# Side-chain swaps in a minibinder for a PfkB family kinase

The target is a PfkB family carbohydrate kinase from Actinomycetes.

Target sequence: MAEGPPEGVHVVLDPGAAFADLPDDVRDAMLDRTTVWTSNQEEAEALCRTKTGGPSTMAEAAKRIARLLPSGAVAIVRDGPAGCAVCVDGVVTEVPGFPQKPVDTNGAGDAHTGVLCAEIARGADWVTACRRANIAGAIKVTRRGPATASTRAEIDAFEARA

Starting binder sequence: MKIKIYEYLLRLKDGSSILVIHIGDKPIEPSDQVQSEKSKMVVVKESPNALIIKIETDDEDDEIVSIERYEIEI

Structure prediction before any mutation:
């Protein structure tokens, strides 16, 4: 059963490496506003880290992050060529990536987030949104430099060949 | 110690919005990965800590019609 983004205002948090080090009150306030979390594995691990360590897989990381977010919020954790994990209402789905021979991995996360937001805008279900975001990341890593974002047509063509 | 926060308000055709909060050294590139080649970004307002872009398109698949980016330091 496909589940898409809820209607109304969406707040997408792309935390970056510094999020776990924010003052507690600022960090907690940002989490309390969040309806969608999207991060890489390292960023999720940093936030969830305890004395015994953090989550070792994207699926566990997504589940732990979702527990820190308001009820109904969605957590997405990326793990490079493995793709991403998306947690919706406590249920984790792993969405496979598209391994590529990378040329430049800079900006892959930004490309993923950009396409994720575009898919949310058009009302795609979460698995579809994550798959297309994974495609954007895969295309991005085969390109050098910042002006190499994929178009909707390029993502469609990639998806048709996958 | 200063931390940069970029807030993107993506306005949609149906009147709804998506707020993207991005913490990092640089702003995210505009989300042109999902725009058709026919879409144009028109800067409507620009100041040191704000940028407002209107997206002009006749492509019915383009749901985002404006992007407002705000930069905040804490």
């Amino acid at each position: 059963m496909a589940e898409g983004p809820p209607e109304g205002v969406h707040v997408v948090l792309d935390p970056g490496a510094a999020f776990a080090d924010l003052p507690d009150d600022v960090r907690d306030a940002m989490l309390d506003r969040t309806t969608v979390w999207t991060s890489n594995q390292e960023e999720a691990e940093a936030l969830c880290r305890t004395k015994t360590g953090g989550p070792s897989t994207m699926a566990e990381a997504a589940k732990r992050i979702a527990r820190l977010l308001p009820s109904g919020a969605v957590a997405i954790v990326r793990d490079g060529p493995a793709g991403c994990a998306v947690c919706v209402d406590g249920v984790v789905t792993e969405v496979p990536g598209f391994p590529q021979k990378p040329v430049d991995t800079n900006g892959a996360g930004d490309a993923h987030t950009g396409v994720l937001c575009a898919e949310i805008a058009r009302g795609a279900d979460w698995v579809t949104a994550c798959r297309r975001a994974n495609i954007a990341g895969a295309i991005k890593v085969t390109r050098r430099g910042p002006a190499t974002a994929s178009t909707r047509a390029e993502i469609d063509a990639f998806e048709a060949r996958a | 110690m200063k931390i940069k926060i970029y807030e993107y308000l993506l306005r949609l055709k149906d009147g709804s919005s998506i707020l993207v909060i991005h913490i990092g050294d640089k702003p995210i590139e505009p989300s042109d990965q999902v725009q058709s080649e026919k879409s144009k970004m028109v800067v409507v307002k620009e100041s040191p800590n704000a940028l407002i872009i209107k997206i002009e398109t006749d492509d019915e698949d383009d749901e985002i019609v404006s992007i407002e980016r705000y930069e905040i330091e804490i």

All structures and binding outcomes here were predicted by computer, and none was measured.

## 1. D61N and E63Q

This variant replaced two acidic binder loop residues with amides. D61 had grazed target R152, while E63 lay against target A121 and R122.

The pair was predicted to bind more tightly than the starting design and became the baseline. N61 packed on target R152 and made a hydrogen bond involving backbone, and Q63 kept the old contacts. Either that closer fit or less crowding of negative charge in the loop may have helped, but neither swap was tested alone.

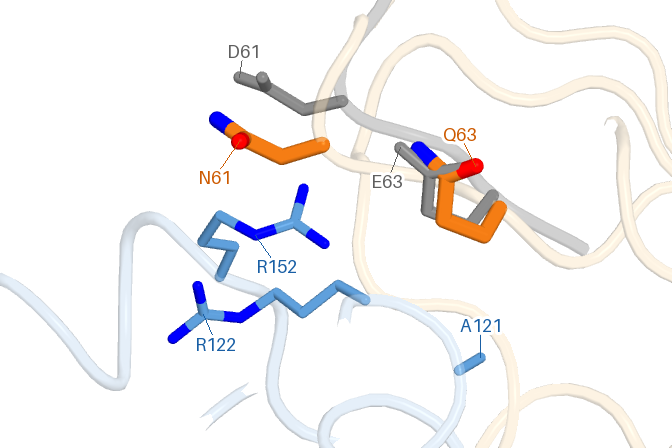
Binder swaps D61N and E63Q beside target A121, R122 and R152, with old side chains gray, new ones orange and target residues blue. Dashes in these pictures mark polar contacts in a single prediction; the text follows the consensus of the predictions, so the two can differ.

## 2. Q35E and I74K

Binder loop residue Q35 had packed on target A118 and R152, sharing a backbone hydrogen bond with the latter. I74, in the last strand, had skimmed target L22 and V26.

Together, these swaps badly hurt predicted binding and were dropped. Neither new residue held a steady contact, and binder N61 stopped packing on target R152. A glutamate might seem a natural partner for that arginine, but no salt bridge appeared. Either swap could have caused the damage.

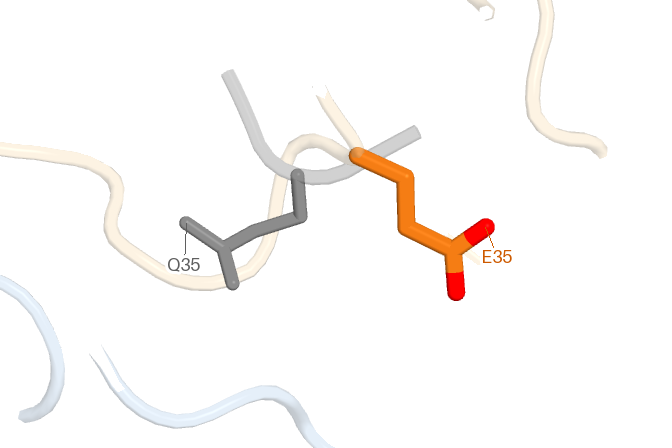
Binder Q35E, with the old binder laid onto the new pose and no target residue near enough to draw.

## 3. I3V

I3, in the binder's first strand, had rested on target L22.

The model suggested that I3V left recognition about the same, so isoleucine stayed. Valine touched target A18 and L22, apparently covering this hydrophobic patch well enough with one less carbon.

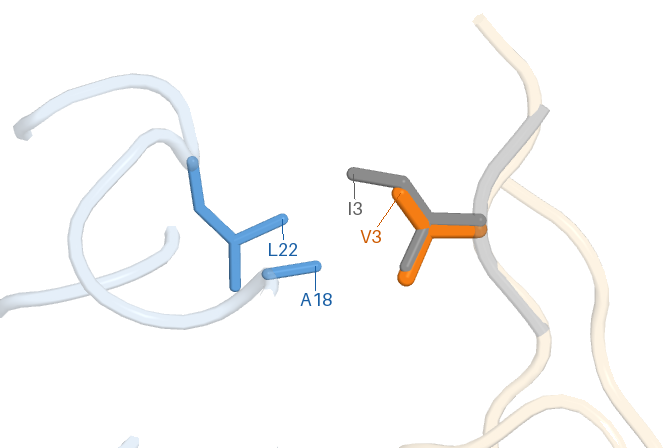
Binder I3V beside target A18 and L22.

## 4. L19F

L19, in the binder's second strand, had made backbone hydrogen bonds to target H10 and V12 and packed on V11.

For L19F, the model expected binding to fall sharply, and leucine stayed. Phenylalanine kept those local contacts, but binder Q35 and N61 lost contacts with target R152. Perhaps the bulkier ring altered how the binder sat, though the local contacts offered no explanation.

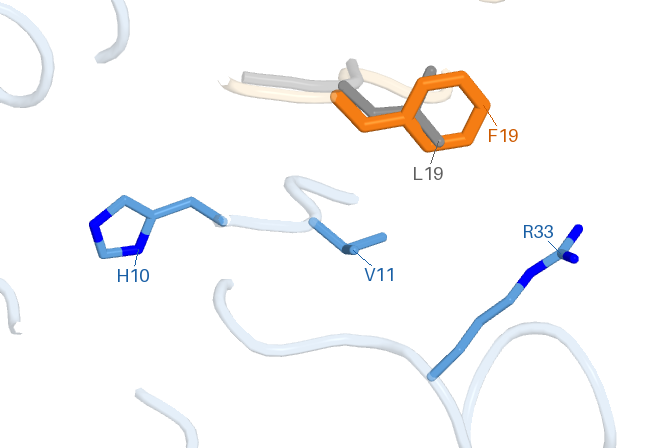
Binder L19F with target H10, V11 and R33.

## 5. R69E

R69, in the binder's last strand, had no steady target contact.

The R69E variant was predicted to bind far less tightly and was discarded. Glutamate made no steady contact either. Binder S17 gained backbone bonds to target G8 and H10, and I74 met target P23, while Q35 and N61 lost contacts with target R152. The charge reversal presumably acted indirectly, perhaps through the binder's own fold.

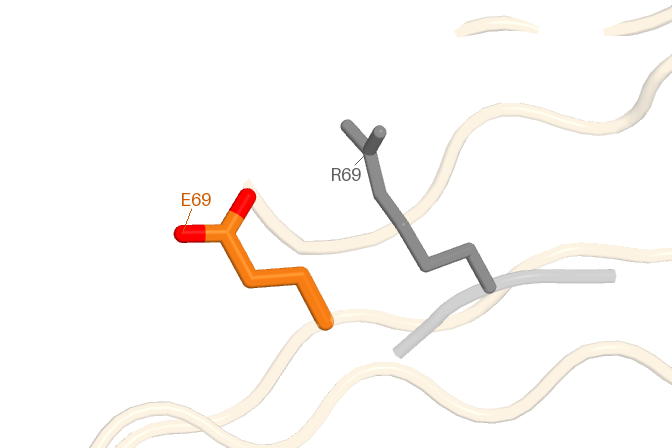
Binder R69E, with the old binder overlaid on the new pose and no target residue within drawing range.

## 6. H22A and S31G

H22, in the binder's second strand, had packed on target D14 and hydrogen-bonded to it. Loop residue S31 had only brushed target A149.

The pair did major harm to predicted binding and was not kept. Alanine scarcely reached target D14, and glycine still brushed A149. Binder I28 and Q35 lost packing on target D110 and R152, respectively, though E7 gained a salt bridge to target R33. Losing histidine's hydrogen bond was a plausible cause, but glycine might also have loosened the loop.

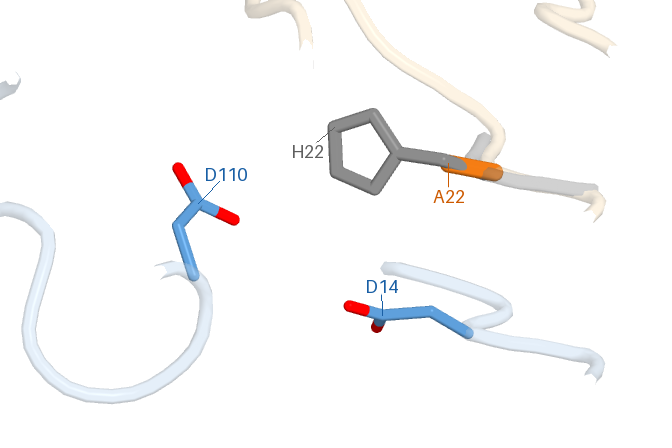
Binder H22A near target D14 and D110.

## 7. S17F

S17, in the binder's second strand, had lightly touched target G8, V9 and H10.

The model suggested that S17F made little difference to recognition, and serine remained. The ring packed on target V9, while binder N61 lost its packing on target R152. Extra hydrophobic contact at this edge apparently offered no net benefit.

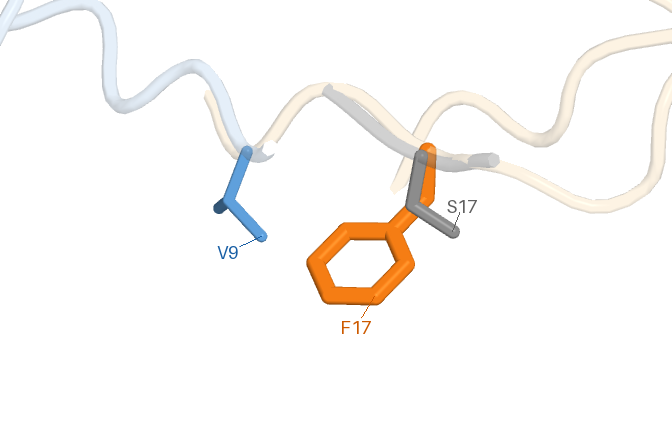
Binder S17F beside target V9.

## 8. V34W

Binder loop residue V34 had made only glancing contact with target S150.

For V34W, binding was expected to hold, and the baseline stood. Tryptophan packed on target G114 and A118 and hydrogen-bonded to the G114 backbone. Binder V20 and Q33 gained contacts with the same helix, but Q35 and N61 stopped packing on target R152. The gains and losses may have canceled.

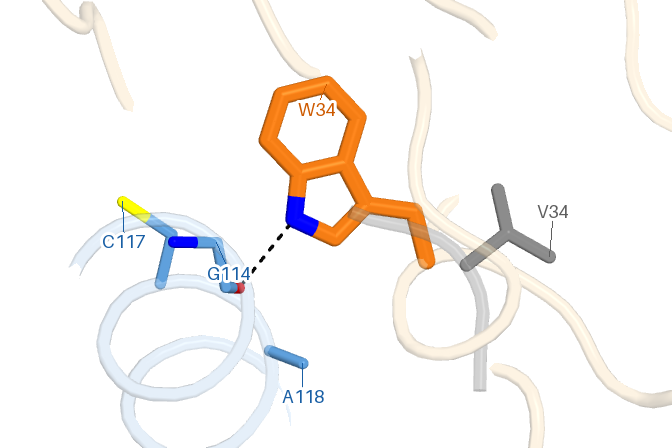
Binder V34W with target G114, C117 and A118.

## 9. I18S

I18, in the binder's second strand, had nestled against target H10, I120 and A121.

The I18S variant was predicted to bind much more weakly and was set aside. Serine only grazed target V9 and H10, and the binder shifted position. A small polar side chain probably could not fill this largely hydrophobic spot between the target's strand and helix.

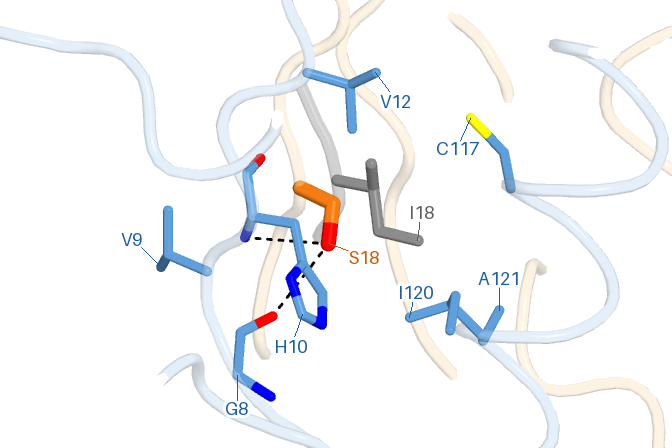
Binder I18S amid target G8, V9, H10, V12, C117, I120 and A121.

## 10. Q33F

Binder loop residue Q33 had just reached target G114 and A118.

Q33F helped predicted binding and joined D61N and E63Q in the baseline. Phenylalanine packed on target G114 and C117. Glycine leaves a helix face open, which likely suited a flat, nonpolar ring. Unlike V34W, this swap reached the helix without costing contacts elsewhere.

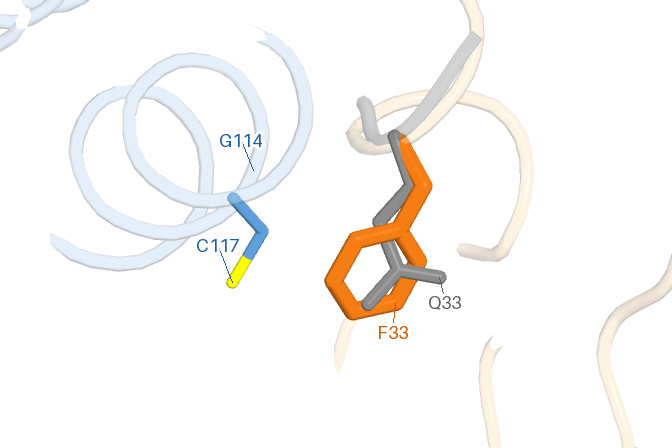
Binder Q33F beside target G114 and C117.

## 11. Q35P

Binder Q35 still had its packing on target A118 and R152 and its backbone bond to R152.

The model suggested that Q35P left recognition essentially unchanged, so glutamine stayed. Proline kept the backbone bond and packed on target A118 and T151, while binder S17 gained a backbone bond to target H10. The glutamine side chain therefore seemed dispensable, with the backbone perhaps mattering more.

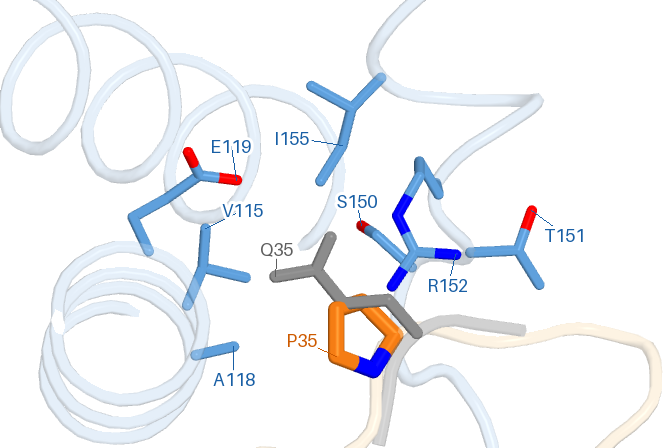
Binder Q35P with target V115, A118, E119, S150, T151, R152 and I155.

## 12. G24K and S47T

Neither binder loop residue G24 nor third-strand S47 had steadily touched the target.

For this pair, the model expected binding to stay level, and neither swap was adopted. Lysine packed on target G16 but came near positively charged target R78, a possible offset. Threonine made no steady contact. Other contacts reshuffled, including loss of binder N61's hydrogen bond to target R152.

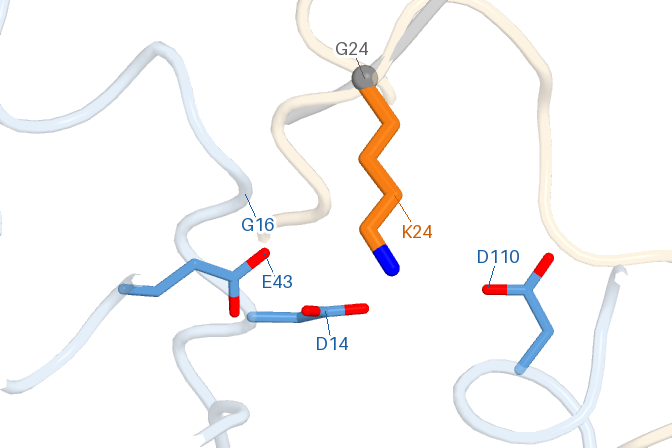
Binder G24K with target D14, G16, E43 and D110.

## 13. K26S

Binder loop residue K26 had no lasting target contact.

The K26S variant was predicted to bind about as well as the baseline, which stayed in place. Serine also stayed clear of the target. Binder D32 no longer sat near the like charge of target D110, but that brought no evident benefit.

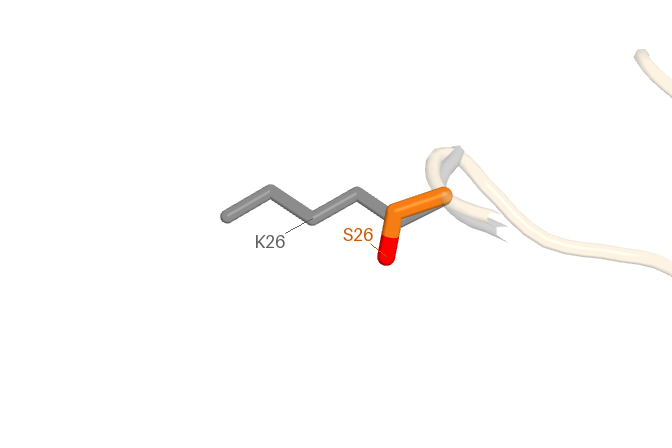
Binder K26S, with no target residue close enough to show.

## 14. S31D and Q35P

In this binder loop, S31 had skimmed target A149, and Q35 had engaged target A118 and R152.

The combination made no real difference to predicted binding and was not carried forward. Aspartate still skimmed target A149, and proline made the same contacts as in variant 11. Since Q35P alone was also neutral, position 31 appeared to tolerate a negative charge.

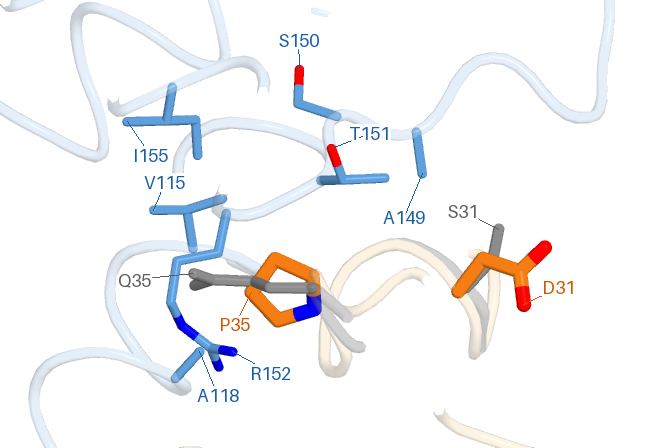
Binder S31D and Q35P with target V115, A118, A149, S150, T151, R152 and I155.

## 15. L10E and I18K

Binder L10, in the first strand, had packed on target C117, and I18 on target H10, I120 and A121.

The model suggested that these swaps severely hindered recognition, and both were rejected. The binder could not be placed with confidence, so its new contacts were unknown. Burying charges on a hydrophobic surface is costly, which fit the I18S result, although the two swaps' effects could not be separated.

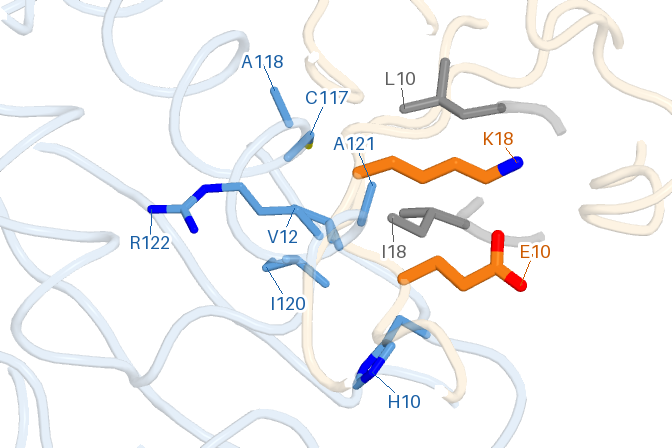
Binder L10E and I18K, overlaid on the earlier design's pose, with target H10, V12, C117, A118, I120, A121 and R122.

## 16. I23W

I23, in the binder's second strand, had made a backbone bond to target D14 and packed on P15, F19 and M30.

For I23W, the model expected binding to drop steeply, so isoleucine stayed. Tryptophan kept those contacts and added target L22, but binder I3 lost its packing on target A18 and L22. The large ring probably crowded out its neighbor.

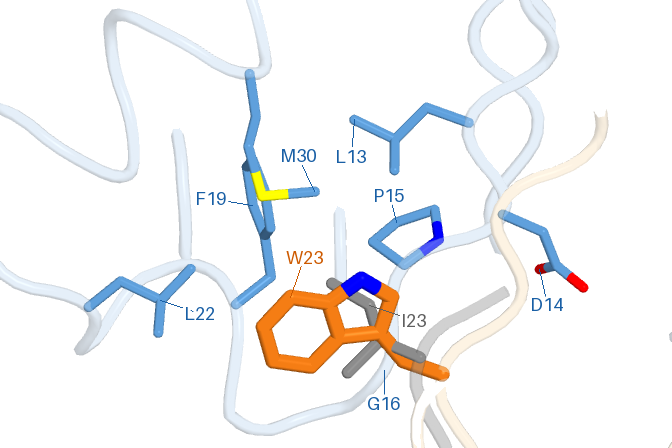
Binder I23W among target L13, D14, P15, G16, F19, L22 and M30.

## The best design and what this target wants

The best design came from variant 10 and carried Q33F, D61N and E63Q. It was predicted to bind far better than the start, with a confidently modelled interface.

Final binder sequence: MKIKIYEYLLRLKDGSSILVIHIGDKPIEPSDFVQSEKSKMVVVKESPNALIIKIETDDENDQIVSIERYEIEI

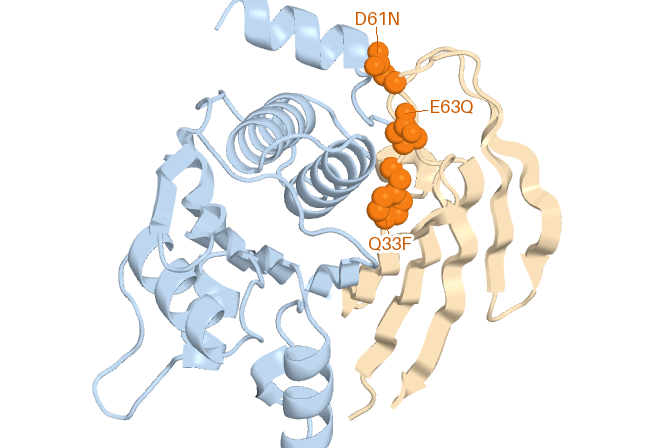
The final complex, with the target pale blue, the binder pale orange and side chains differing from the start as orange spheres.

The predictions favor a binder strand whose L19, I21 and I23 pair through their backbones with target H10, V12 and D14. Along it, they favor aliphatic side chains at binder 18, 19 and 23, and probably a hydrogen-bonding one at 22 for target D14.

On the target helix, the favored arrangement puts an aromatic ring from binder 33 against G114 and C117, with hydrophobic binder L10, L12 and I64 covering C117 and A121. Target R152 is held by salt bridges from binder D59 and D62, a backbone bond from 35, and N61, which was favored together with Q63.

The predictions argue against a small polar residue at binder 18, aromatic bulk at 19 or 23, charges at 10 and 18 together, and charge reversal at 69, even though that position lies off the interface. Extra contacts at 17, 24 and 34 brought no predicted gain, so judge each swap by what its neighbors lose as well as by what it touches.